# Side-chain substitutions in an antibody Fv modelled against a LuxR-family protein

The target is a LuxR-family regulatory protein from *Fodinibius*.

Target sequence: MDREQKSSNQPSEKYTQALLKLSSREGEVLKLIIEDKTTSEIANDLHLSVRTIENHRYRICKKLNLRGRGALKRWIENVKSSTS

Starting Fv, numbered sequentially along each chain: VH: DVQLQESGPSLVKPSQTLSLTCSVTGDSIDLFKWSWIRKFPGNRLEYMGFVHDNGGTGYNPSLKSRISITRDTSKNQYYLDLNSVTTEDTATYYCANNNGDYWGQGTLVTVSA VL: DIVLTQSPATLSVTPGNSVSLSCRASQSVLFFLHWYQQKSHESPRLLIKYALVPESGIPSRFSGSGSGTDFTLSINSVETEDFGMYFCQQDKSRPFTFGGGTKLEIK

This is the structural model for those sequences.
Amino acid sequence: MDREQKSSNQPSEKYTQALLKLSSREGEVLKLIIEDKTTSEIANDLHLSVRTIENHRYRICKKLNLRGRGALKRWIENVKSSTS
Amino acid sequence: DVQLQESGPSLVKPSQTLSLTCSVTGDSIDLFKWSWIRKFPGNRLEYMGFVHDNGGTGYNPSLKSRISITRDTSKNQYYLDLNSVTTEDTATYYCANNNGDYWGQGTLVTVSA
Amino acid sequence: DIVLTQSPATLSVTPGNSVSLSCRASQSVLFFLHWYQQKSHESPRLLIKYALVPESGIPSRFSGSGSGTDFTLSINSVETEDFGMYFCQQDKSRPFTFGGGTKLEIK
């Protein structure tokens, strides 16, 4: 009976798997969110409008199948909570 | 397959501007971030900065306002300009994609009077 | 700036033996820590990204571990082509920084 390897639950592997589903720009937005940048700070860093960053956040949620209020925030905290 | 190639002068005089070109083949530079890294004598690596696909940049503060990284998507090239060089800027200069998957072969630039 | 301290500075090993290389960050970089190999007269080669994830085409004898501030690159059964310099690099916070490197050499 084959045992499934569970090493894919590590935060870095979870992040890497998310990047496979995202565009390059969406991946960069996600990284800046993990770095605790606000939408306004991300917009300044990327030289884009706040509305454009909000659209990227929406697409990230759709592509990662994150439904409901606060789902992205919880996903981010899960990725960060096992690295301190 | 992605390939990067640095080009530019191998010798620059102090106080002049060091200008390098990175030519990219196998992928479009308007899709990713592209970086310059240098290696000093003694094996110390320094991340100099990057240019975004939309032209935005991020620079190492240690280079202050001496550095400029620009791009030309029609030529699929990006550029390094480093102003007011000194002998301490002697290094091997590499271009690389932001993920670090692909590096140019490096070009040694010597700054001497 | 986040300082990455690599140890040891030089590591001598007989081929076939296993080694571990250390990288310690002055503050947490989460998992935004990457390992590079650089052999003489070559450009750096990405080995491990995001602390744990091997780059495509990297031999399975290379593995990464750690998070936060303490990271390890492990080489199981070192081969002769593995000798050279190894650098860690963080991209959690600007400016992005490299460690000072570990030289892996034949014993």

All structures and binding effects described here are computed rather than measured.

## Variant 1

The substitutions are H:K33->Y, H:N54->Y, L:L30->Q and L:F31->L (H: and L: mark the binder's heavy and light chains; unprefixed residues are the target's). H:K33 forms a salt bridge with E28, H:N54 hydrogen-bonds to the L46 backbone, L:L30 touches T83, and L:F31 covers P11, S12, Y15 and V79. Engineered into the parent sequence, these mutations are predicted to loosen binding greatly. No reliable complex emerges, so no single cause can be assigned.

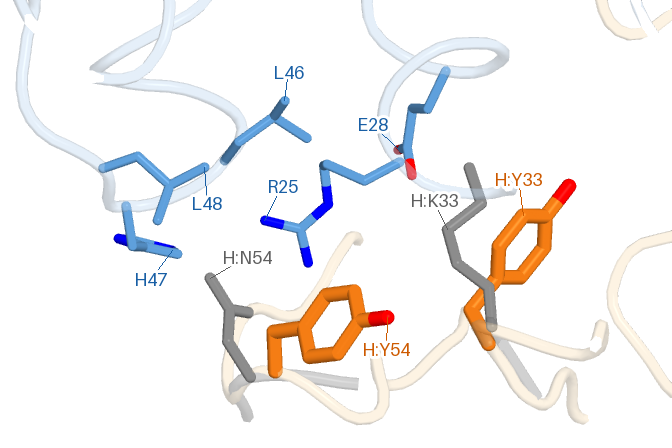
H:K33->Y and H:N54->Y near R25, E28 and L46, overlaid on the parent pose, with old side chains gray, new ones orange and target residues blue. Dashes in these pictures mark polar contacts in a single prediction; the text counts only contacts that most of the models share.

## Variant 2

H:K33->I alone replaces the CDR-H1 lysine paired with E28. The substitution reduces predicted affinity. Isoleucine still touches E28, but the salt bridge is gone and H:H52 shifts from L46 to R25. A purely nonpolar side chain probably suits this charged surface poorly.

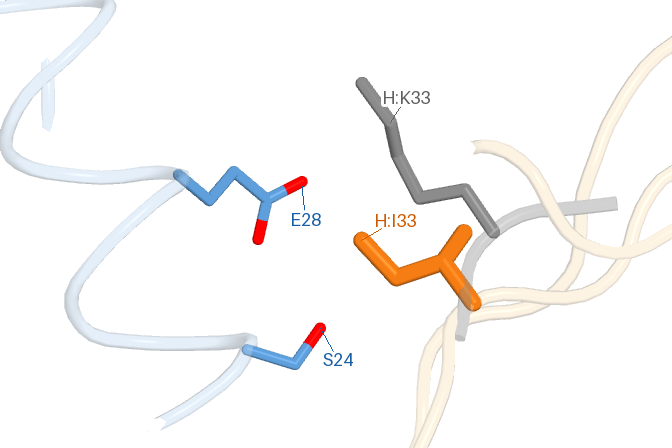
H:K33->I beside S24 and E28.

## Variant 3

This variant combines H:H52->N, H:T57->S, L:S28->N and L:Y50->R. H:H52 rests against L46, H:T57 grazes H47, and L:S28 has no stable partner. L:Y50 lies against Y15 and L19, and its backbone hydrogen-bonds to S12. With these substitutions, the modelled hold on the target loosens sharply. The binder's placement becomes uncertain; losing both rings from beside target leucines may contribute.

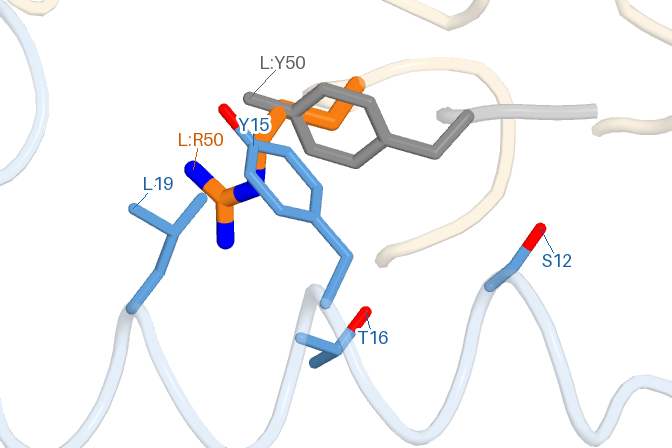
L:Y50->R near S12, Y15, T16 and L19.

## Variant 4

H:H52->Y enlarges the CDR-H2 ring that meets L46. The change is predicted to help binding greatly and enters the parent sequence. Tyrosine retains L46 while also lying against E28 and hydrogen-bonding to it. Elsewhere, H:D30 gains a hydrogen bond to S24, and L:L30 reaches K80. The larger aromatic ring probably fills the space between E28 and L46 better.

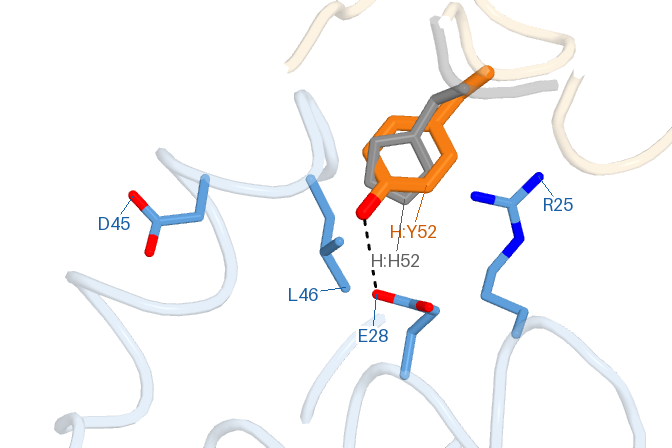
H:H52->Y among R25, E28, D45 and L46.

## Variant 5

H:F32->G removes a CDR-H1 ring that now touches S24, R25 and E28. Predicted binding by this variant resembles that of the parent sequence, which is kept. Glycine makes no lasting contact and the bond from H:D30 to S24 disappears, while L:K49 reaches L20. The ring apparently gains little from covering such polar residues.

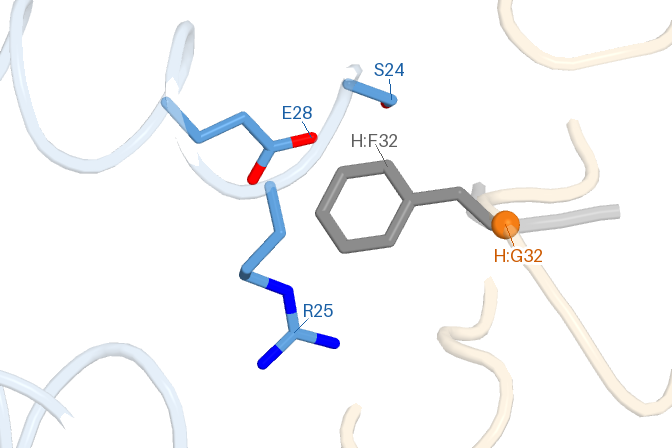
H:F32->G near S24, R25 and E28.

## Variant 6

The substitutions are H:D30->N, H:Y52->K, H:D53->E and L:Y50->F. H:D30 hydrogen-bonds to S24, H:Y52 spans E28 and L46, H:D53 pairs with R25, and L:Y50 now covers T16, L19 and L20. Engineered into the parent sequence, the set severely loosens predicted binding. No dependable pose is found. Losing the ring at H:52 is a plausible cause, though it is not isolated.

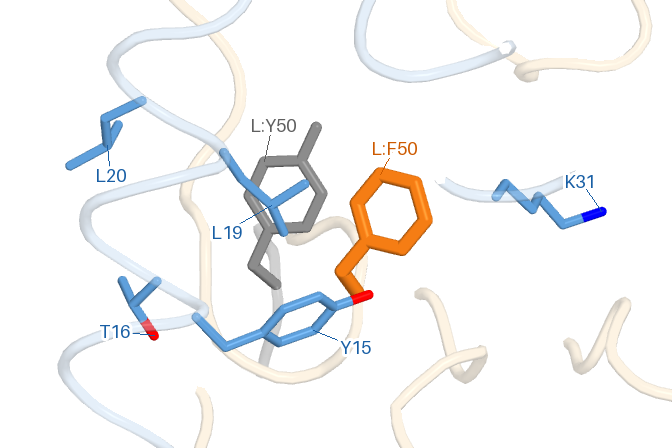
L:Y50->F near Y15, T16, L19, L20 and K31.

## Variant 7

H:Y52->M and H:D53->W replace the tyrosine bonded to E28 and the aspartate paired with R25. The substitutions strongly reduce predicted affinity. Methionine keeps only L46, while tryptophan lies across R25, E28 and L46. H:D30 and H:F32 also lose contacts. The added nonpolar bulk seems a poor exchange for the ring at H:52 and the salt bridge at H:53.

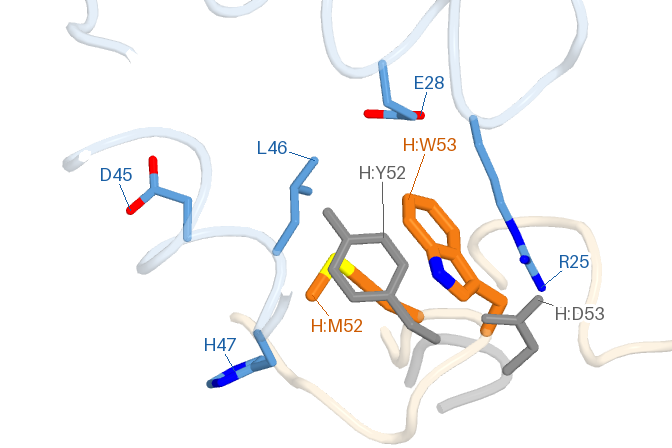
H:Y52->M and H:D53->W near R25, E28, L46 and H47.

## Variant 8

Here H:N99->Q accompanies L:S28->M, L:F31->V and L:Y50->F. H:N99 only brushes S24, as L:S28 does T83. L:F31 covers S12, Y15, T16 and T83, and L:Y50 covers T16, L19 and L20. With these substitutions, the predicted hold loosens. Glutamine remains peripheral and methionine reaches T83 and S84, but valine retains only S12 and phenylalanine only L19. Thinner coverage of the helix running from S12 to L20 is the likely cost.

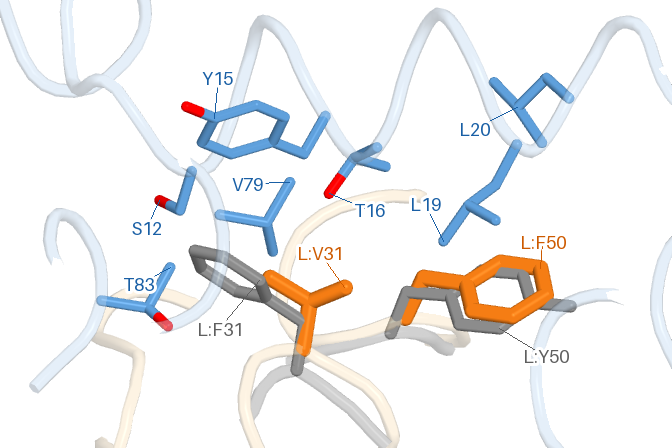
L:F31->V and L:Y50->F near S12, Y15, T16, L19, L20 and T83.

## Variant 9

H:K33->I is paired with L:F32->W. The lysine forms its salt bridge with E28, and the CDR-L1 phenylalanine sits against L19, K31 and I34. The changes are predicted to hurt binding badly, and the complex cannot be modelled with confidence. Isoleucine was already unfavorable alone, so the loss cannot simply be assigned to tryptophan.

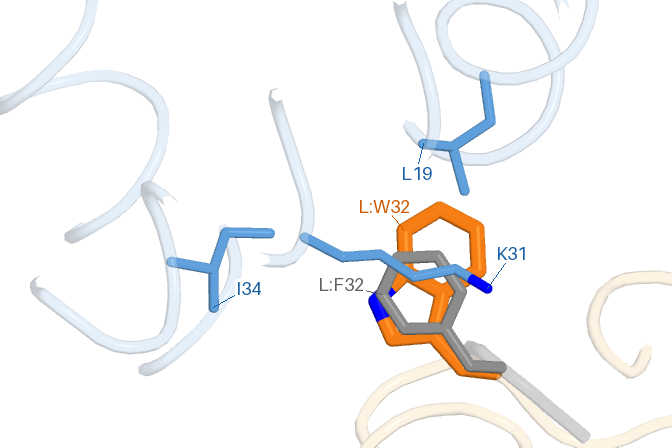
L:F32->W near L19, K31 and I34, overlaid on the parent pose.

## Variant 10

H:K33->I now accompanies L:F32->L, again removing the E28 salt bridge but putting a smaller side chain in place of the ring beside L19, K31 and I34. Predicted binding trails far behind that of the parent sequence, with no trustworthy pose. The isoleucine shared with variant 9 is the common suspect, although the light-chain substitutions may add to the loss.

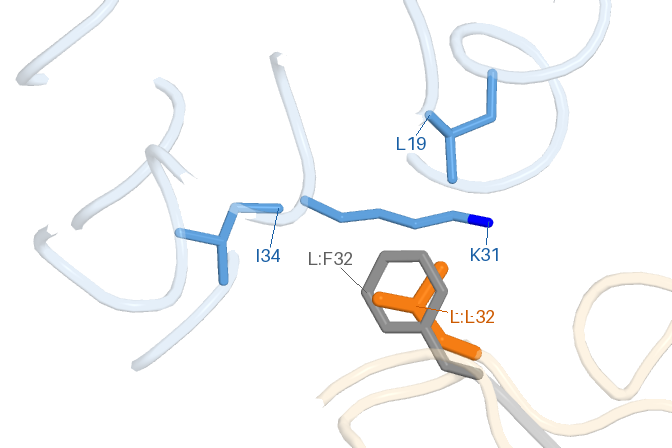
L:F32->L near L19, K31 and I34.

## Variant 11

H:T57->P alters a CDR-H2 residue at the edge of H47, and L:F96->Y alters a CDR-L3 residue with no persistent target contact. Engineered into the parent sequence, the mutations tighten predicted binding, and both are carried forward. The backbone at H:P57 hydrogen-bonds to H47, and the new tyrosine hydroxyl can donate a hydrogen bond to E28. Either bond may explain the gain, which comes despite H:K33 approaching the like-charged K31.

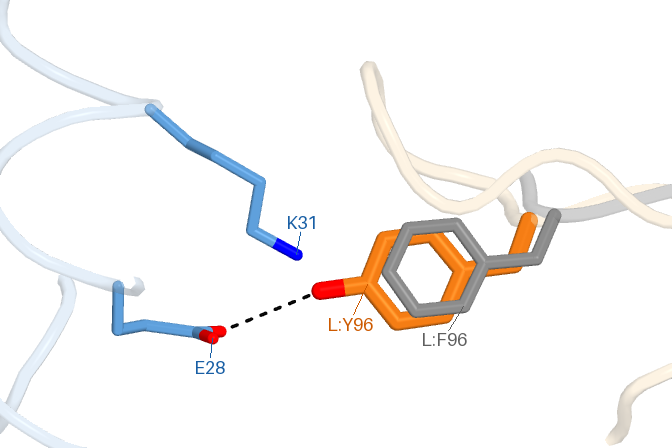
L:F96->Y beside E28 and K31.

## Variant 12

H:N98->I replaces a CDR-H3 asparagine that hydrogen-bonds to S24. The substitution is neutral with respect to predicted affinity and is not retained. Isoleucine makes no regular contact with the target, suggesting that the bond is worth little, perhaps because water can satisfy the serine equally well.

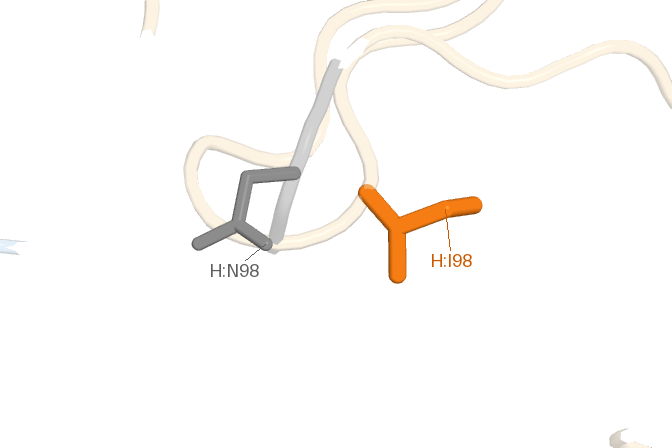
H:N98->I, with the parent overlaid on the new pose and no target residue close enough to draw.

## Variant 13

The substitutions are H:Y52->F, H:P57->L, H:G58->Y and L:K92->L. H:Y52 bonds to E28 and touches L46 and H47, while the H:P57 backbone bonds to H47. H:G58 has no regular partner, and L:K92 skims K31, I34 and E35. With these substitutions, the modelled hold tightens, and all enter the parent sequence.

H:F52 gives up the hydrogen bond but nestles among R25, E28, L46 and L48. H:L57 rests against H47 and forms a backbone-to-backbone hydrogen bond with L46, which proline, lacking an amide hydrogen, could not donate. L:L92 meets K31 and I34 and removes a positive charge near K31, whereas H:Y58 finds no stable partner. Better nonpolar fit probably contributes, but no substitution can be credited individually.

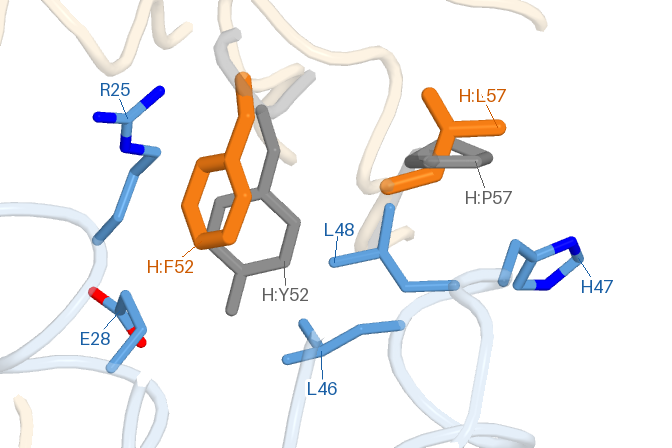
H:Y52->F and H:P57->L near R25, E28, L46, H47 and L48, with the parent overlaid on the new pose.

## Variant 14

This variant combines H:K33->H, H:N98->S, H:D101->A and L:F32->W. H:K33 touches S24 and pairs with E28 but lies near K31, and H:N98 bonds to S24. H:D101 has no steady partner, while L:F32 meets L19, K31 and I34. The changes are predicted to be neutral for binding and are not kept.

Histidine hydrogen-bonds to S24, which serine only grazes; alanine stays clear of the target, and tryptophan preserves the phenylalanine's contacts. The new bond and relief from K31 repulsion may offset the lost salt bridge. Tryptophan's accommodation here adds to the suspicion on isoleucine in variant 9.

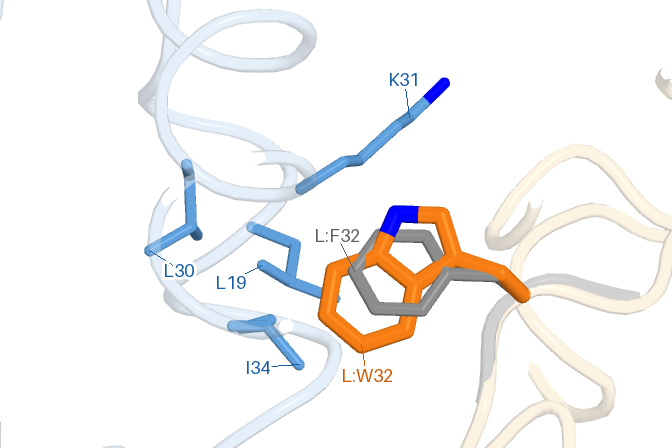
L:F32->W near L19, L30, K31 and I34.

## Variant 15

L:Y50->W enlarges the CDR-L2 ring over T16, L19 and L20. Predicted binding trails that of the parent sequence. Tryptophan keeps the same partners, but L:L30 loses I34 and V79, and L:K49 loses L20. The bulkier ring may push neighboring light-chain residues away from the target.

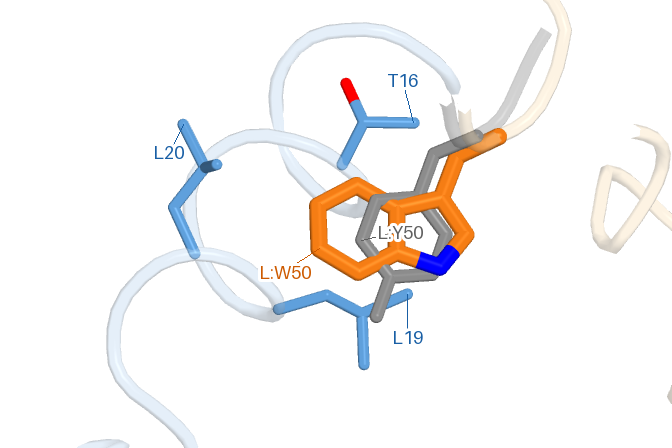
L:Y50->W beside T16, L19 and L20.

## Variant 16

H:L57->P and L:R94->E replace the leucine that engages L46 and H47 and the CDR-L3 arginine that pairs with E28 and touches L32. Engineered into the parent sequence, the mutations loosen predicted binding. Proline loses the backbone bond and scarcely reaches H47, although H:N54 bonds to the L46 backbone instead. Glutamate makes no lasting contact, probably because E28 repels it. Either substitution could account for the decline.

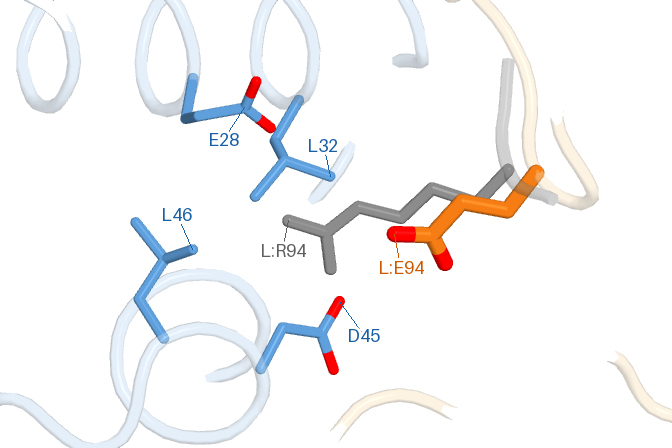
L:R94->E near E28, L32, D45 and L46.

## Variant 17

The substitutions are H:F32->Y, H:F50->W, H:L57->F and L:F32->Y. H:F32 touches S23 and R25, H:F50 touches E28 and L46, H:L57 engages L46 and H47, and L:F32 meets L19, K31 and I34. The set is neutral with respect to predicted affinity, so the parent sequence stands. Each new residue keeps its predecessor's contacts, though H:F52 loses L46. These sites appear to accept larger side chains without a net benefit.

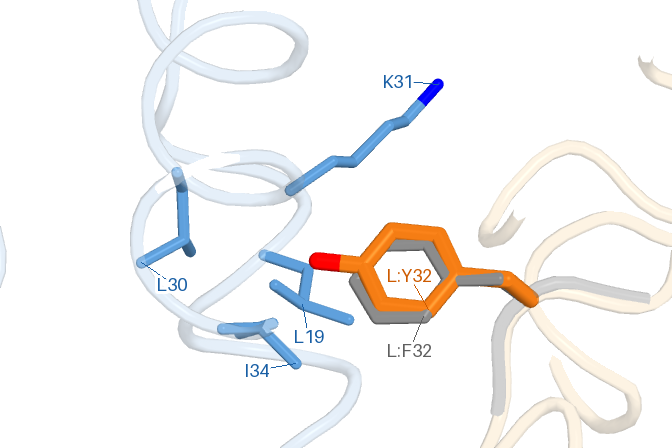
L:F32->Y near L19, L30, K31 and I34.

## The resulting design

Variant 13 is the best overall, with a confidently modelled interface and predicted binding far better than at the start. It carries H:H52->F, H:T57->L, H:G58->Y, L:K92->L and L:F96->Y.

Final sequence: VH: DVQLQESGPSLVKPSQTLSLTCSVTGDSIDLFKWSWIRKFPGNRLEYMGFVFDNGGLYYNPSLKSRISITRDTSKNQYYLDLNSVTTEDTATYYCANNNGDYWGQGTLVTVSA VL: DIVLTQSPATLSVTPGNSVSLSCRASQSVLFFLHWYQQKSHESPRLLIKYALVPESGIPSRFSGSGSGTDFTLSINSVETEDFGMYFCQQDLSRPYTFGGGTKLEIK

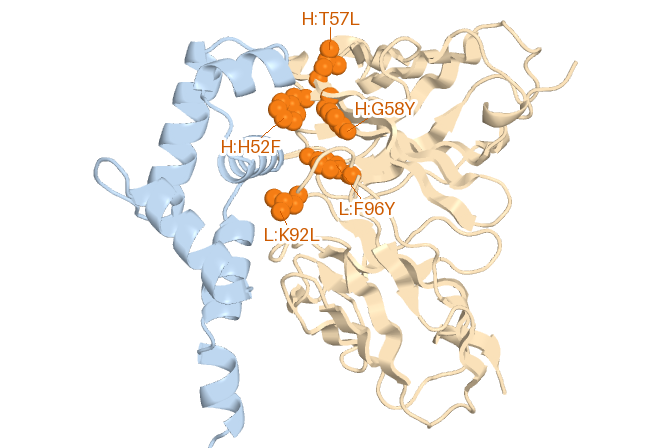
The final complex, with the target pale blue, the binder pale orange and side chains that differ from the start as orange spheres.

## What the predictions favor

Around E28, the predictions favor positive or hydrogen-bonding partners: H:K33, L:R94 and L:Y96, with H:D53 facing R25 nearby. Beside L46, they favor a six-membered aromatic ring at H:52, the only position where a lone substitution improves predicted binding. Leucine or phenylalanine at H:57 supplies both a backbone bond to L46 and contact with H47.

The rest of the interface rests largely on nonpolar light-chain side chains. L:F31 and L:Y50 cover the helix from S12 to L20, an aromatic ring at L:32 and leucine at L:92 meet K31 and I34, and L:L30 reaches toward V79 and T83. H:32 and H:98 tolerate losing their contacts.

Isoleucine at H:33 and tryptophan at L:50 are each disfavored on their own. Combined substitutions argue, less certainly, against a nonaromatic residue at H:52, loss of the charge at H:53, a smaller side chain at L:31 and an acidic residue at L:94.